Engineer: The target is a phosphotyrosine protein phosphatase I domain-containing protein from a Syntrophobacteraceae bacterium.

Target sequence: MDEVQRKILFVCYGNACRSIMAEALARHYLGSSIQAASAGIAPLGHIPENTLLVLEELEVPSMGLHSKSIDAVPLDRFDCIINLSDMPLQAFIPRRFHDKVVDCHIQDPFGGSLDTYRKTRDLIEQVITNKLSGW

Starting nanobody, numbered sequentially: QVQLVESGGGSVQAGGSLRLSCAASGYTLSDAAVAWFRQAPGKGDERVAVIVYSRGLINYADSVKGRFTISQDNAKNTVYLQMNSLKPEDTALYYCASAPIYGSEGTKVNWGQGTQVTVSS

Here is the predicted structure of the unmutated complex.
Amino acid sequence: MDEVQRKILFVCYGNACRSIMAEALARHYLGSSIQAASAGIAPLGHIPENTLLVLEELEVPSMGLHSKSIDAVPLDRFDCIINLSDMPLQAFIPRRFHDKVVDCHIQDPFGGSLDTYRKTRDLIEQVITNKLSGW
Amino acid sequence: QVQLVESGGGSVQAGGSLRLSCAASGYTLSDAAVAWFRQAPGKGDERVAVIVYSRGLINYADSVKGRFTISQDNAKNTVYLQMNSLKPEDTALYYCASAPIYGSEGTKVNWGQGTQVTVSS
Repeated sequence: MDEVQRKILFVCYGNACRSIMAEALARHYLGSSIQAASAGIAPLGHIPENTLLVLEELEVPSMGLHSKSIDAVPLDRFDCIINLSDMPLQAFIPRRFHDKVVDCHIQDPFGGSLDTYRKTRDLIEQVITNKLSGW
Repeated sequence: QVQLVESGGGSVQAGGSLRLSCAASGYTLSDAAVAWFRQAPGKGDERVAVIVYSRGLINYADSVKGRFTISQDNAKNTVYLQMNSLKPEDTALYYCASAPIYGSEGTKVNWGQGTQVTVSS
């Protein structure tokens, strides 16, 4: 009776590109088995058009996504925290959550071309479908 | 070999100020993320402030924003936390942590032992 979906938080630097894509892709491919959210170490505060465009190219919904700080997220409610940034996430969050962190650095596409965003999206899609399906 | 040593704690009346220092040895802070955490009795720890000098990043917890200032002196390999307008709820063990920005998977965080701050009403 107490069916529990895994709760996964994706974190990148700005919560505008990588972790937004990861939240959207995880909901799209794994939404029956996980609850996905995202946050940033230093949030941009908005989502660049290219992030939304590359999700739209795969018909992945982006409704309800927004850029927000990791400080605004109740970390105790997540089973796993995926660090997509090149930052040592453990220096930004309390020690009691460090065992939840899995590092999976993906290069930041911000300021790059649409093709750079597509490559980032495709890498994240591979992580979501190939690595996280057994989480 | 690697050490982070905090200093500057003590007792102060509400409304007062203290400046904490986190000095590193065996480890260079210029390419690190450095954070101050605090732990009050019977509570979980809280990240108070973080600085990533090479990226120009400084963030504060909402509870201290406008009262606390984090800064870094790379020549002294030291990070500071200036704490103004102190309140009794700021009473805690304050400790610093650091990790390299460009580390490989599983980068280890270095921790200090902490310095006690007590704010009386």

All structures and binding outcomes here are computed, not measured.

The first step is Tyr102→Gly in the binder's CDR3, where the tyrosine only grazes target Asp86. What happens?

Analyst: Predicted affinity increases, and this design becomes the incumbent. Gly102 forms a backbone-to-backbone hydrogen bond with target Asp86. Glycine's flexibility probably lets the loop settle against the target.

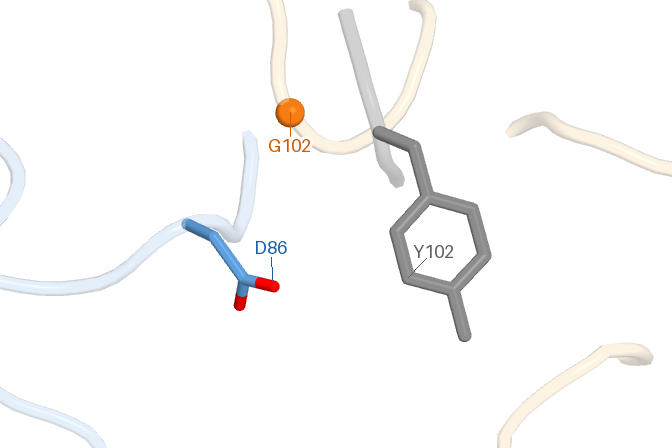
Tyr102→Gly beside target Asp86, with the old side chain in gray, the new residue in orange and the target in blue. In every panel, a dashed line is a polar contact in that particular model; the discussion ignores those that don't recur across predictions.

Engineer: What about Val52→Met in CDR2? The valine rests against target Met87.

Analyst: It is strongly disfavored by the calculation. Methionine reaches target Phe92 as well as Met87, but binder Leu57 loses Phe92, and binder Asp45 loses hydrogen bonds to target Arg95 and Arg96. The longer chain may crowd its neighbors.

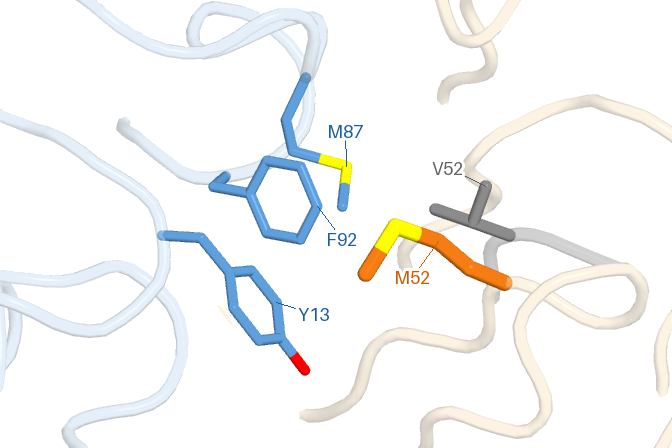
Val52→Met with target Tyr13, Met87 and Phe92.

Engineer: Next is Ala32→His + Ile101→Val. Ala32 in CDR1 has no stable target contact, while Ile101 in CDR3 lies against target Asp86.

Analyst: The pair is predicted to be helpful, and both mutations join the incumbent. His32 makes no lasting contact either, and Val101 only brushes target Asp86, Met87 and Pro88. The contacts don't explain the gain, and neither mutation can be credited alone.

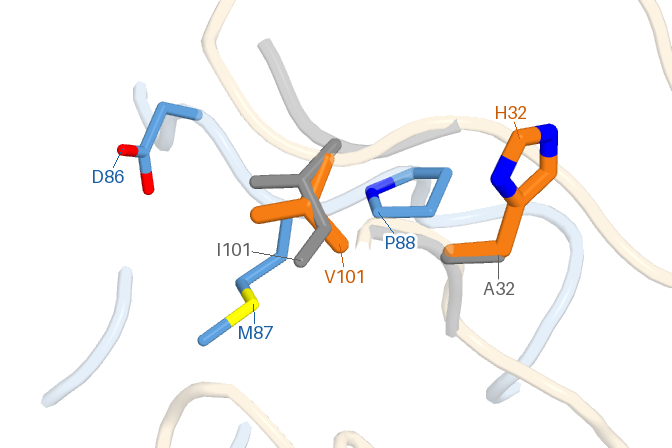
Ala32→His + Ile101→Val with target Asp86, Met87 and Pro88.

Engineer: And Asp31→Asn, at a CDR1 position with no regular target contact?

Analyst: Predicted affinity is essentially unchanged, so the incumbent stays. Asparagine also keeps clear of the target, which is probably why losing the charge matters little.

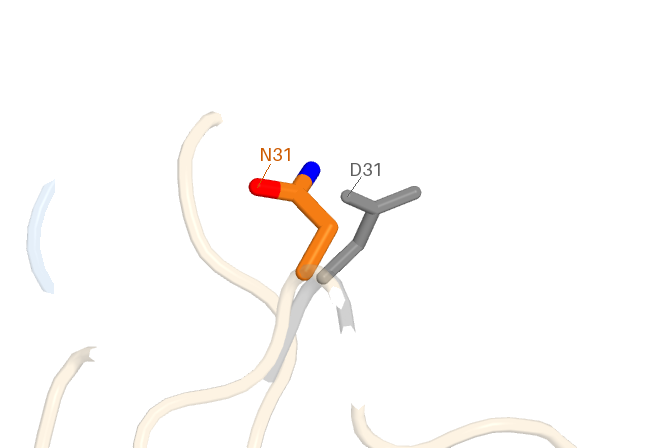
Asp31→Asn, with no target residue near enough to draw.

Engineer: Now Val50→Ile + Thr107→Lys. Val50 in CDR2 touches target Ala91 and Phe92. Thr107 in CDR3 meets target Gln90 and hydrogen-bonds to Asp103.

Analyst: Predicted affinity decreases. Ile50 keeps only Phe92, and Lys107 trades threonine's contacts for glancing ones with target Ser85, Asp86 and Met87. Either longer side chain could be a poor fit.

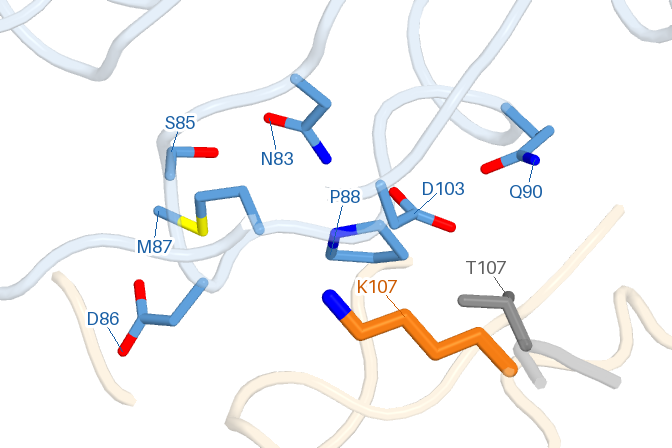
Thr107→Lys with target residues including Asp86, Met87, Gln90 and Asp103.

Engineer: What of Gly102→Tyr + Thr107→Ser? The glycine bonds to target Asp86's backbone, and the threonine engages target Gln90 and Asp103.

Analyst: Together they are predicted to be very harmful. Tyr102 keeps the backbone bond and leans on Asp86, but Ser107 loses Gln90 and only skims Asp103. A less flexible loop and the lost threonine contacts may both contribute.

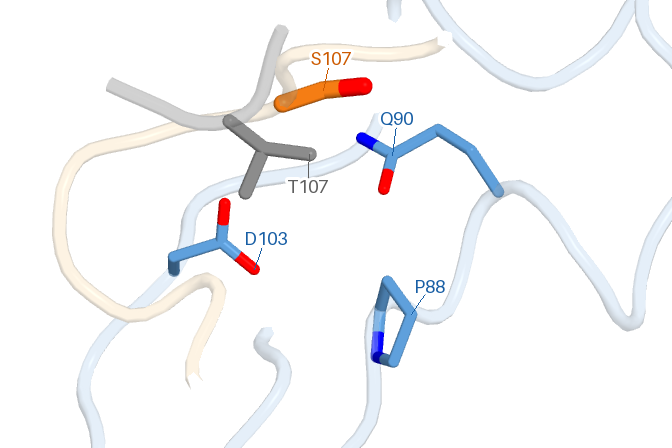
Thr107→Ser with target Pro88, Gln90 and Asp103.

Engineer: Then comes Ala35→Tyr, at the end of CDR1, where alanine sits against target Ala91.

Analyst: The calculation disfavors it. Tyrosine touches target Gln90 as well as Ala91, while binder Phe37 loses target Pro94 and picks up Arg95. The ring may be too bulky for the space, shifting the packing next door.

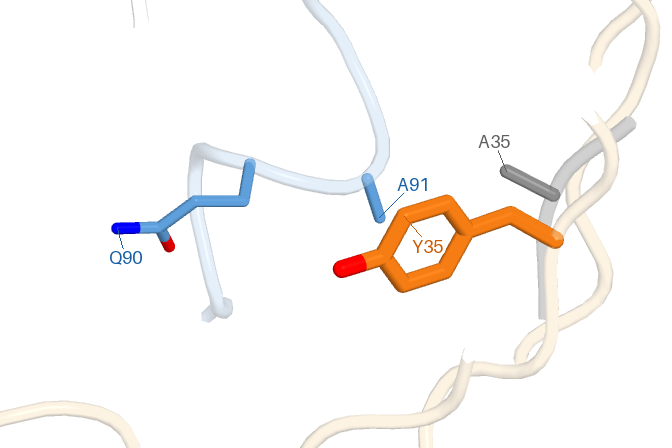
Ala35→Tyr with target Gln90 and Ala91.

Engineer: How does Leu57→Pro fare? This CDR2 leucine lies on target Phe92.

Analyst: Predicted affinity falls sharply. Proline makes no stable target contact, and although binder Ile58 now reaches Phe92, binder Arg55 loses its salt bridge to target Asp86. Proline probably reshapes the loop as well as removing a hydrophobic contact.

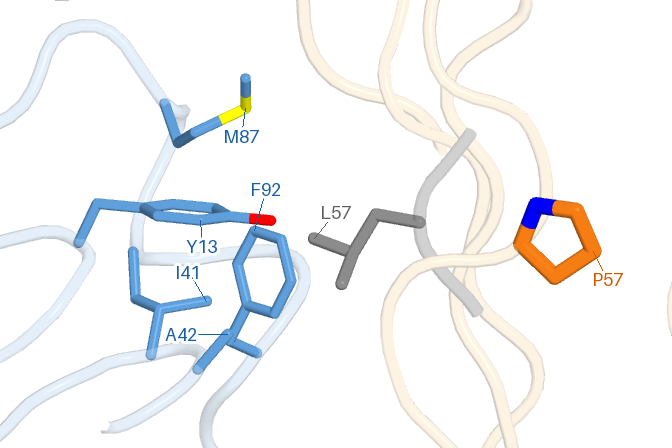
Leu57→Pro with target Tyr13, Ile41, Ala42, Met87 and Phe92.

Engineer: Gly102→Ala adds a methyl group to the residue that bonds with target Asp86's backbone. What does that do?

Analyst: It is heavily disfavored by the calculation. The bond survives, but binder Phe37 loses target Pro94, and binder Asp45 lets go of target Arg95. The loop may need a shape that glycine adopts most easily, with effects on how the whole binder sits.

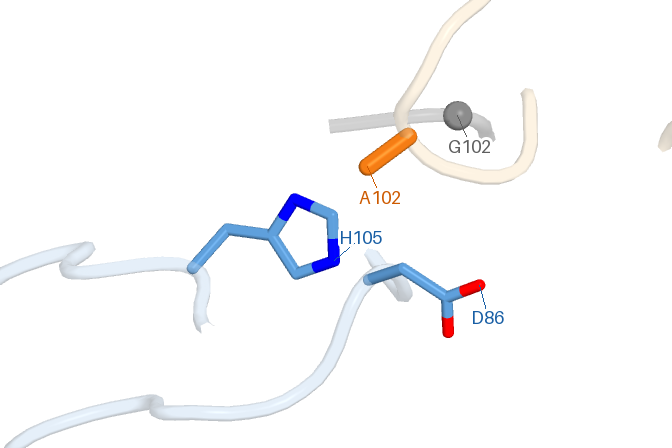
Gly102→Ala with target Asp86 and His105.

Engineer: And Gly102→Tyr alone, replacing that same partner of target Asp86?

Analyst: Predicted affinity drops, though less than when Thr107→Ser came with it. Tyrosine rests on Asp86 without the backbone bond, and binder Thr107 loses its hydrogen bond to target Asp103. The ring's contact seems a poor exchange for glycine's freedom.

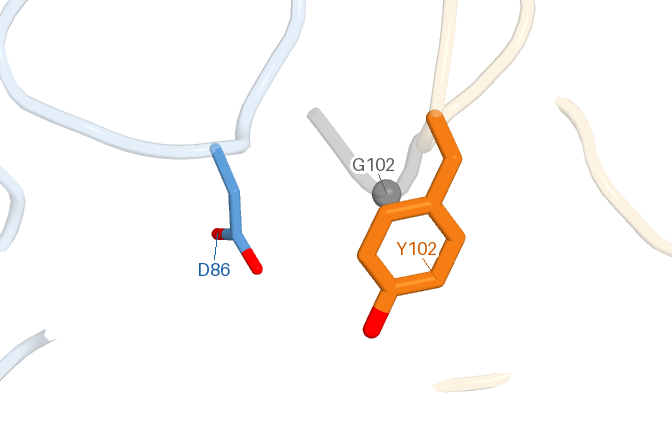
Gly102→Tyr with target Asp86.

Engineer: What about a polar side chain at that backbone contact with target Asp86, Gly102→Asn?

Analyst: This is predicted to be harmful. Asparagine keeps the bond and adds contact with Asp86, so the contacts don't account for the loss. Glycine's flexibility, or simply its lack of bulk, remains the likeliest advantage.

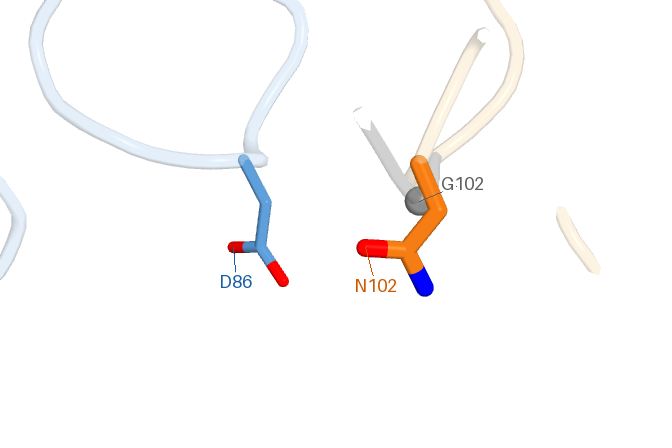
Gly102→Asn with target Asp86.

Engineer: The next step is Val109→Leu in CDR3. The valine touches target Gln90.

Analyst: The calculation favors it, and Leu109 enters the incumbent. Leucine keeps Gln90, while binder Phe37, Arg47 and Val52 gain contacts with target His98, Ile93 and Phe92, respectively. Its extra reach may seat the binder more snugly.

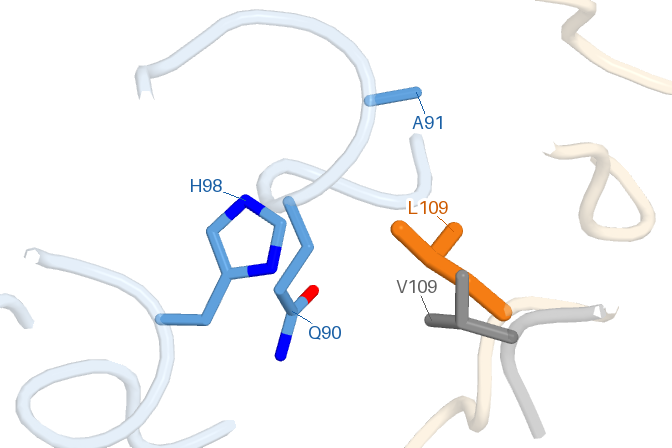
Val109→Leu with target Gln90, Ala91 and His98.

Engineer: And Pro100→Ile, where the CDR3 proline just brushes target Pro88?

Analyst: It is predicted to be harmless but no improvement, so proline stays. Isoleucine makes the same faint contact, suggesting that this side chain contributes little to the interface.

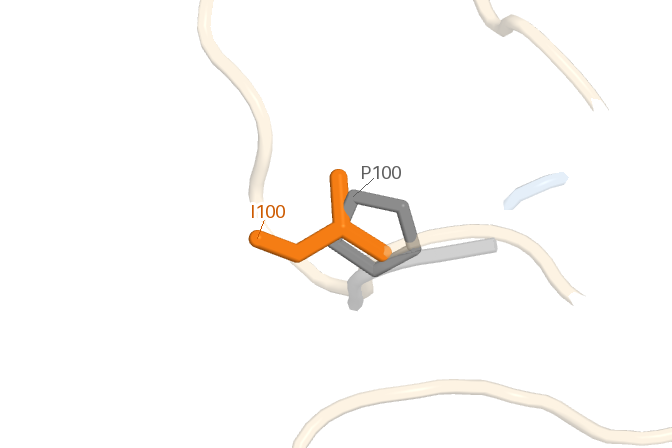
Pro100→Ile, with no target residue close enough to show.

Engineer: Now Gly102→Phe + Leu109→Gln. The glycine bonds to target Asp86, and the leucine lies against target Gln90.

Analyst: Predicted affinity decreases steeply. Phe102 keeps the backbone bond, and Gln109 retains Gln90 and adds a hydrogen bond to target His98. However, binder Phe37 loses His98, and binder Asp45 loses contacts with target Arg95 and Arg96. The earlier steps make losing glycine a suspect, but glutamine's share is unknown.

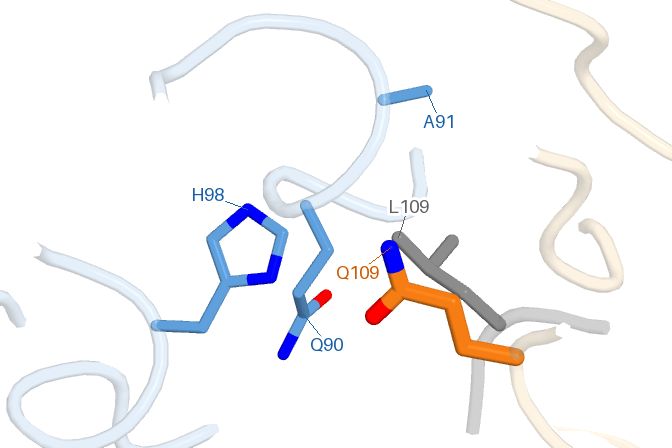
Leu109→Gln with target Gln90, Ala91 and His98.

Engineer: What about Gly106→Ser? This CDR3 glycine hardly reaches target Asp103.

Analyst: The calculation is about neutral, and the incumbent stands. Serine is just as marginal a partner for Asp103, so there appears to be room for a small side chain but little to gain.

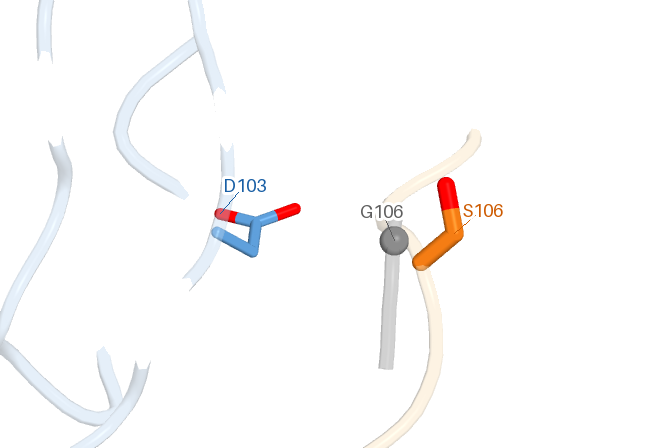
Gly106→Ser with target Asp103.

Engineer: Next, Ala35→Leu + Leu57→Ile. Their present partners are target Ala91 and Phe92, respectively.

Analyst: The combination is strongly disfavored by the calculation. Leu35 still meets Ala91, but Ile57 leaves Phe92 for target Tyr13, and binder Asp45 loses target Pro94 and its hydrogen bonds with Arg96. Bulk at 35, the lost Phe92 contact, or both could be responsible.

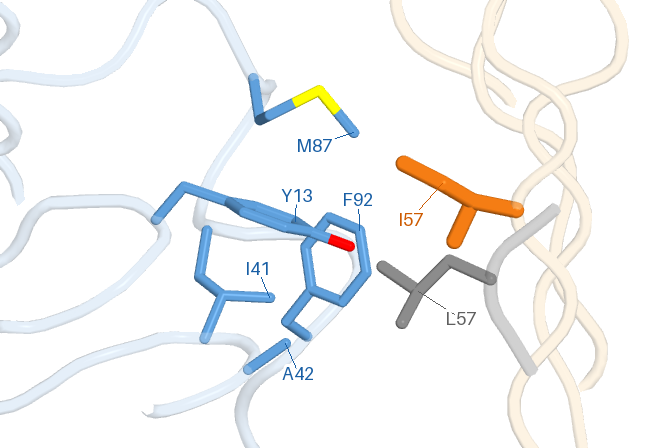
Leu57→Ile with target Tyr13, Ile41, Ala42, Met87 and Phe92.

Engineer: And Val50→Met + Gly106→Thr? The valine contacts target Ala91 and Phe92, while the glycine grazes target Asp103.

Analyst: Predicted affinity is much lower. Met50 keeps Phe92 but loses Ala91, as isoleucine did, and Thr106 has no lasting target contact. That hints that valine is the better size at 50, though neither replacement appears alone.

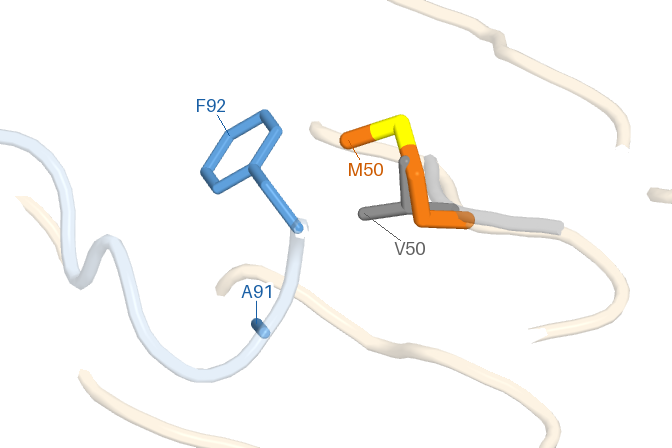
Val50→Met with target Ala91 and Phe92.

Engineer: What does Leu57→His do at the contact with target Phe92?

Analyst: Predicted affinity holds about level, so leucine is retained. Histidine keeps Phe92, touches target Ile41 and hydrogen-bonds to target Tyr13, while binder Asn59 loses its hydrogen bond to target Asp71. The changes may cancel. Of the replacements at 57, only this one keeps Phe92, and only this one is tolerated.

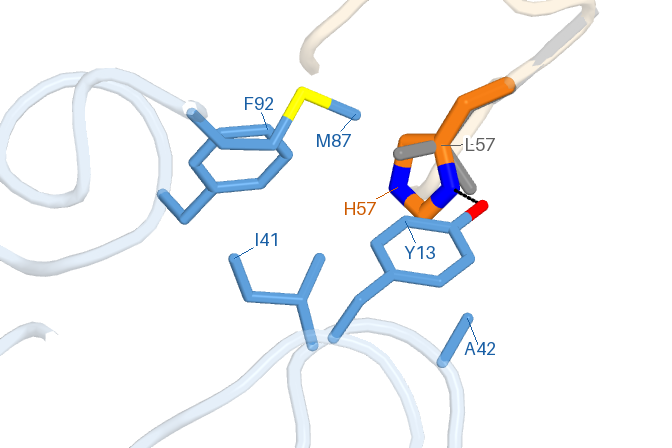
Leu57→His with target Tyr13, Ile41, Ala42, Met87 and Phe92.

Engineer: Which design is best overall?

Analyst: The incumbent carrying Ala32→His + Ile101→Val + Tyr102→Gly + Val109→Leu. Its predicted affinity is far higher than the starting design's, and its interface is modelled with confidence.

Final sequence: QVQLVESGGGSVQAGGSLRLSCAASGYTLSDHAVAWFRQAPGKGDERVAVIVYSRGLINYADSVKGRFTISQDNAKNTVYLQMNSLKPEDTALYYCASAPVGGSEGTKLNWGQGTQVTVSS

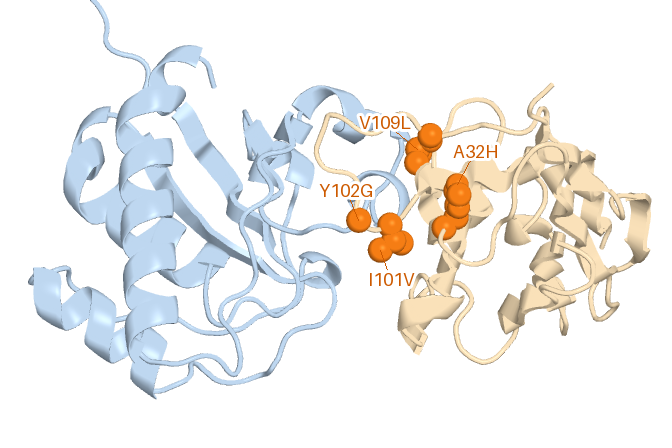
The final complex, with the target in pale blue, the binder in pale orange and side chains that differ from the start as orange spheres.

Engineer: So what does this target want from a binder?

Analyst: The predictions favor closely fitted nonpolar side chains over the target's stretch from Met87 to Pro94. Binder Val50, Val52 and Leu57 gather around target Phe92, Ala35 and Phe37 meet target Ala91, and Ala33 and Ala99 cover target Pro88. Leucine is preferred to valine at 109, against target Gln90, and binder Trp111 rests on target Arg95 and His98.

Polar contacts surround this patch. Binder Asp45 and Arg55 form salt bridges with target Arg96 and Asp86, respectively, and binder Asn59 hydrogen-bonds to target Asp71. These persist in the final model, though no step varies them. The clearest preference is for glycine at 102, bonded to target Asp86's backbone. Threonine at 107, beside target Asp103, also looks worth keeping, although it only changes in pairs.

The predictions argue against any of the tried side chains at 102, tyrosine at 35, methionine at 52 and proline at 57, and more tentatively against enlarging Val50. Asn31, Ile100, Ser106 and His57 are tolerated without gain. An added contact often fails to raise predicted affinity, especially when it comes at the expense of contacts elsewhere.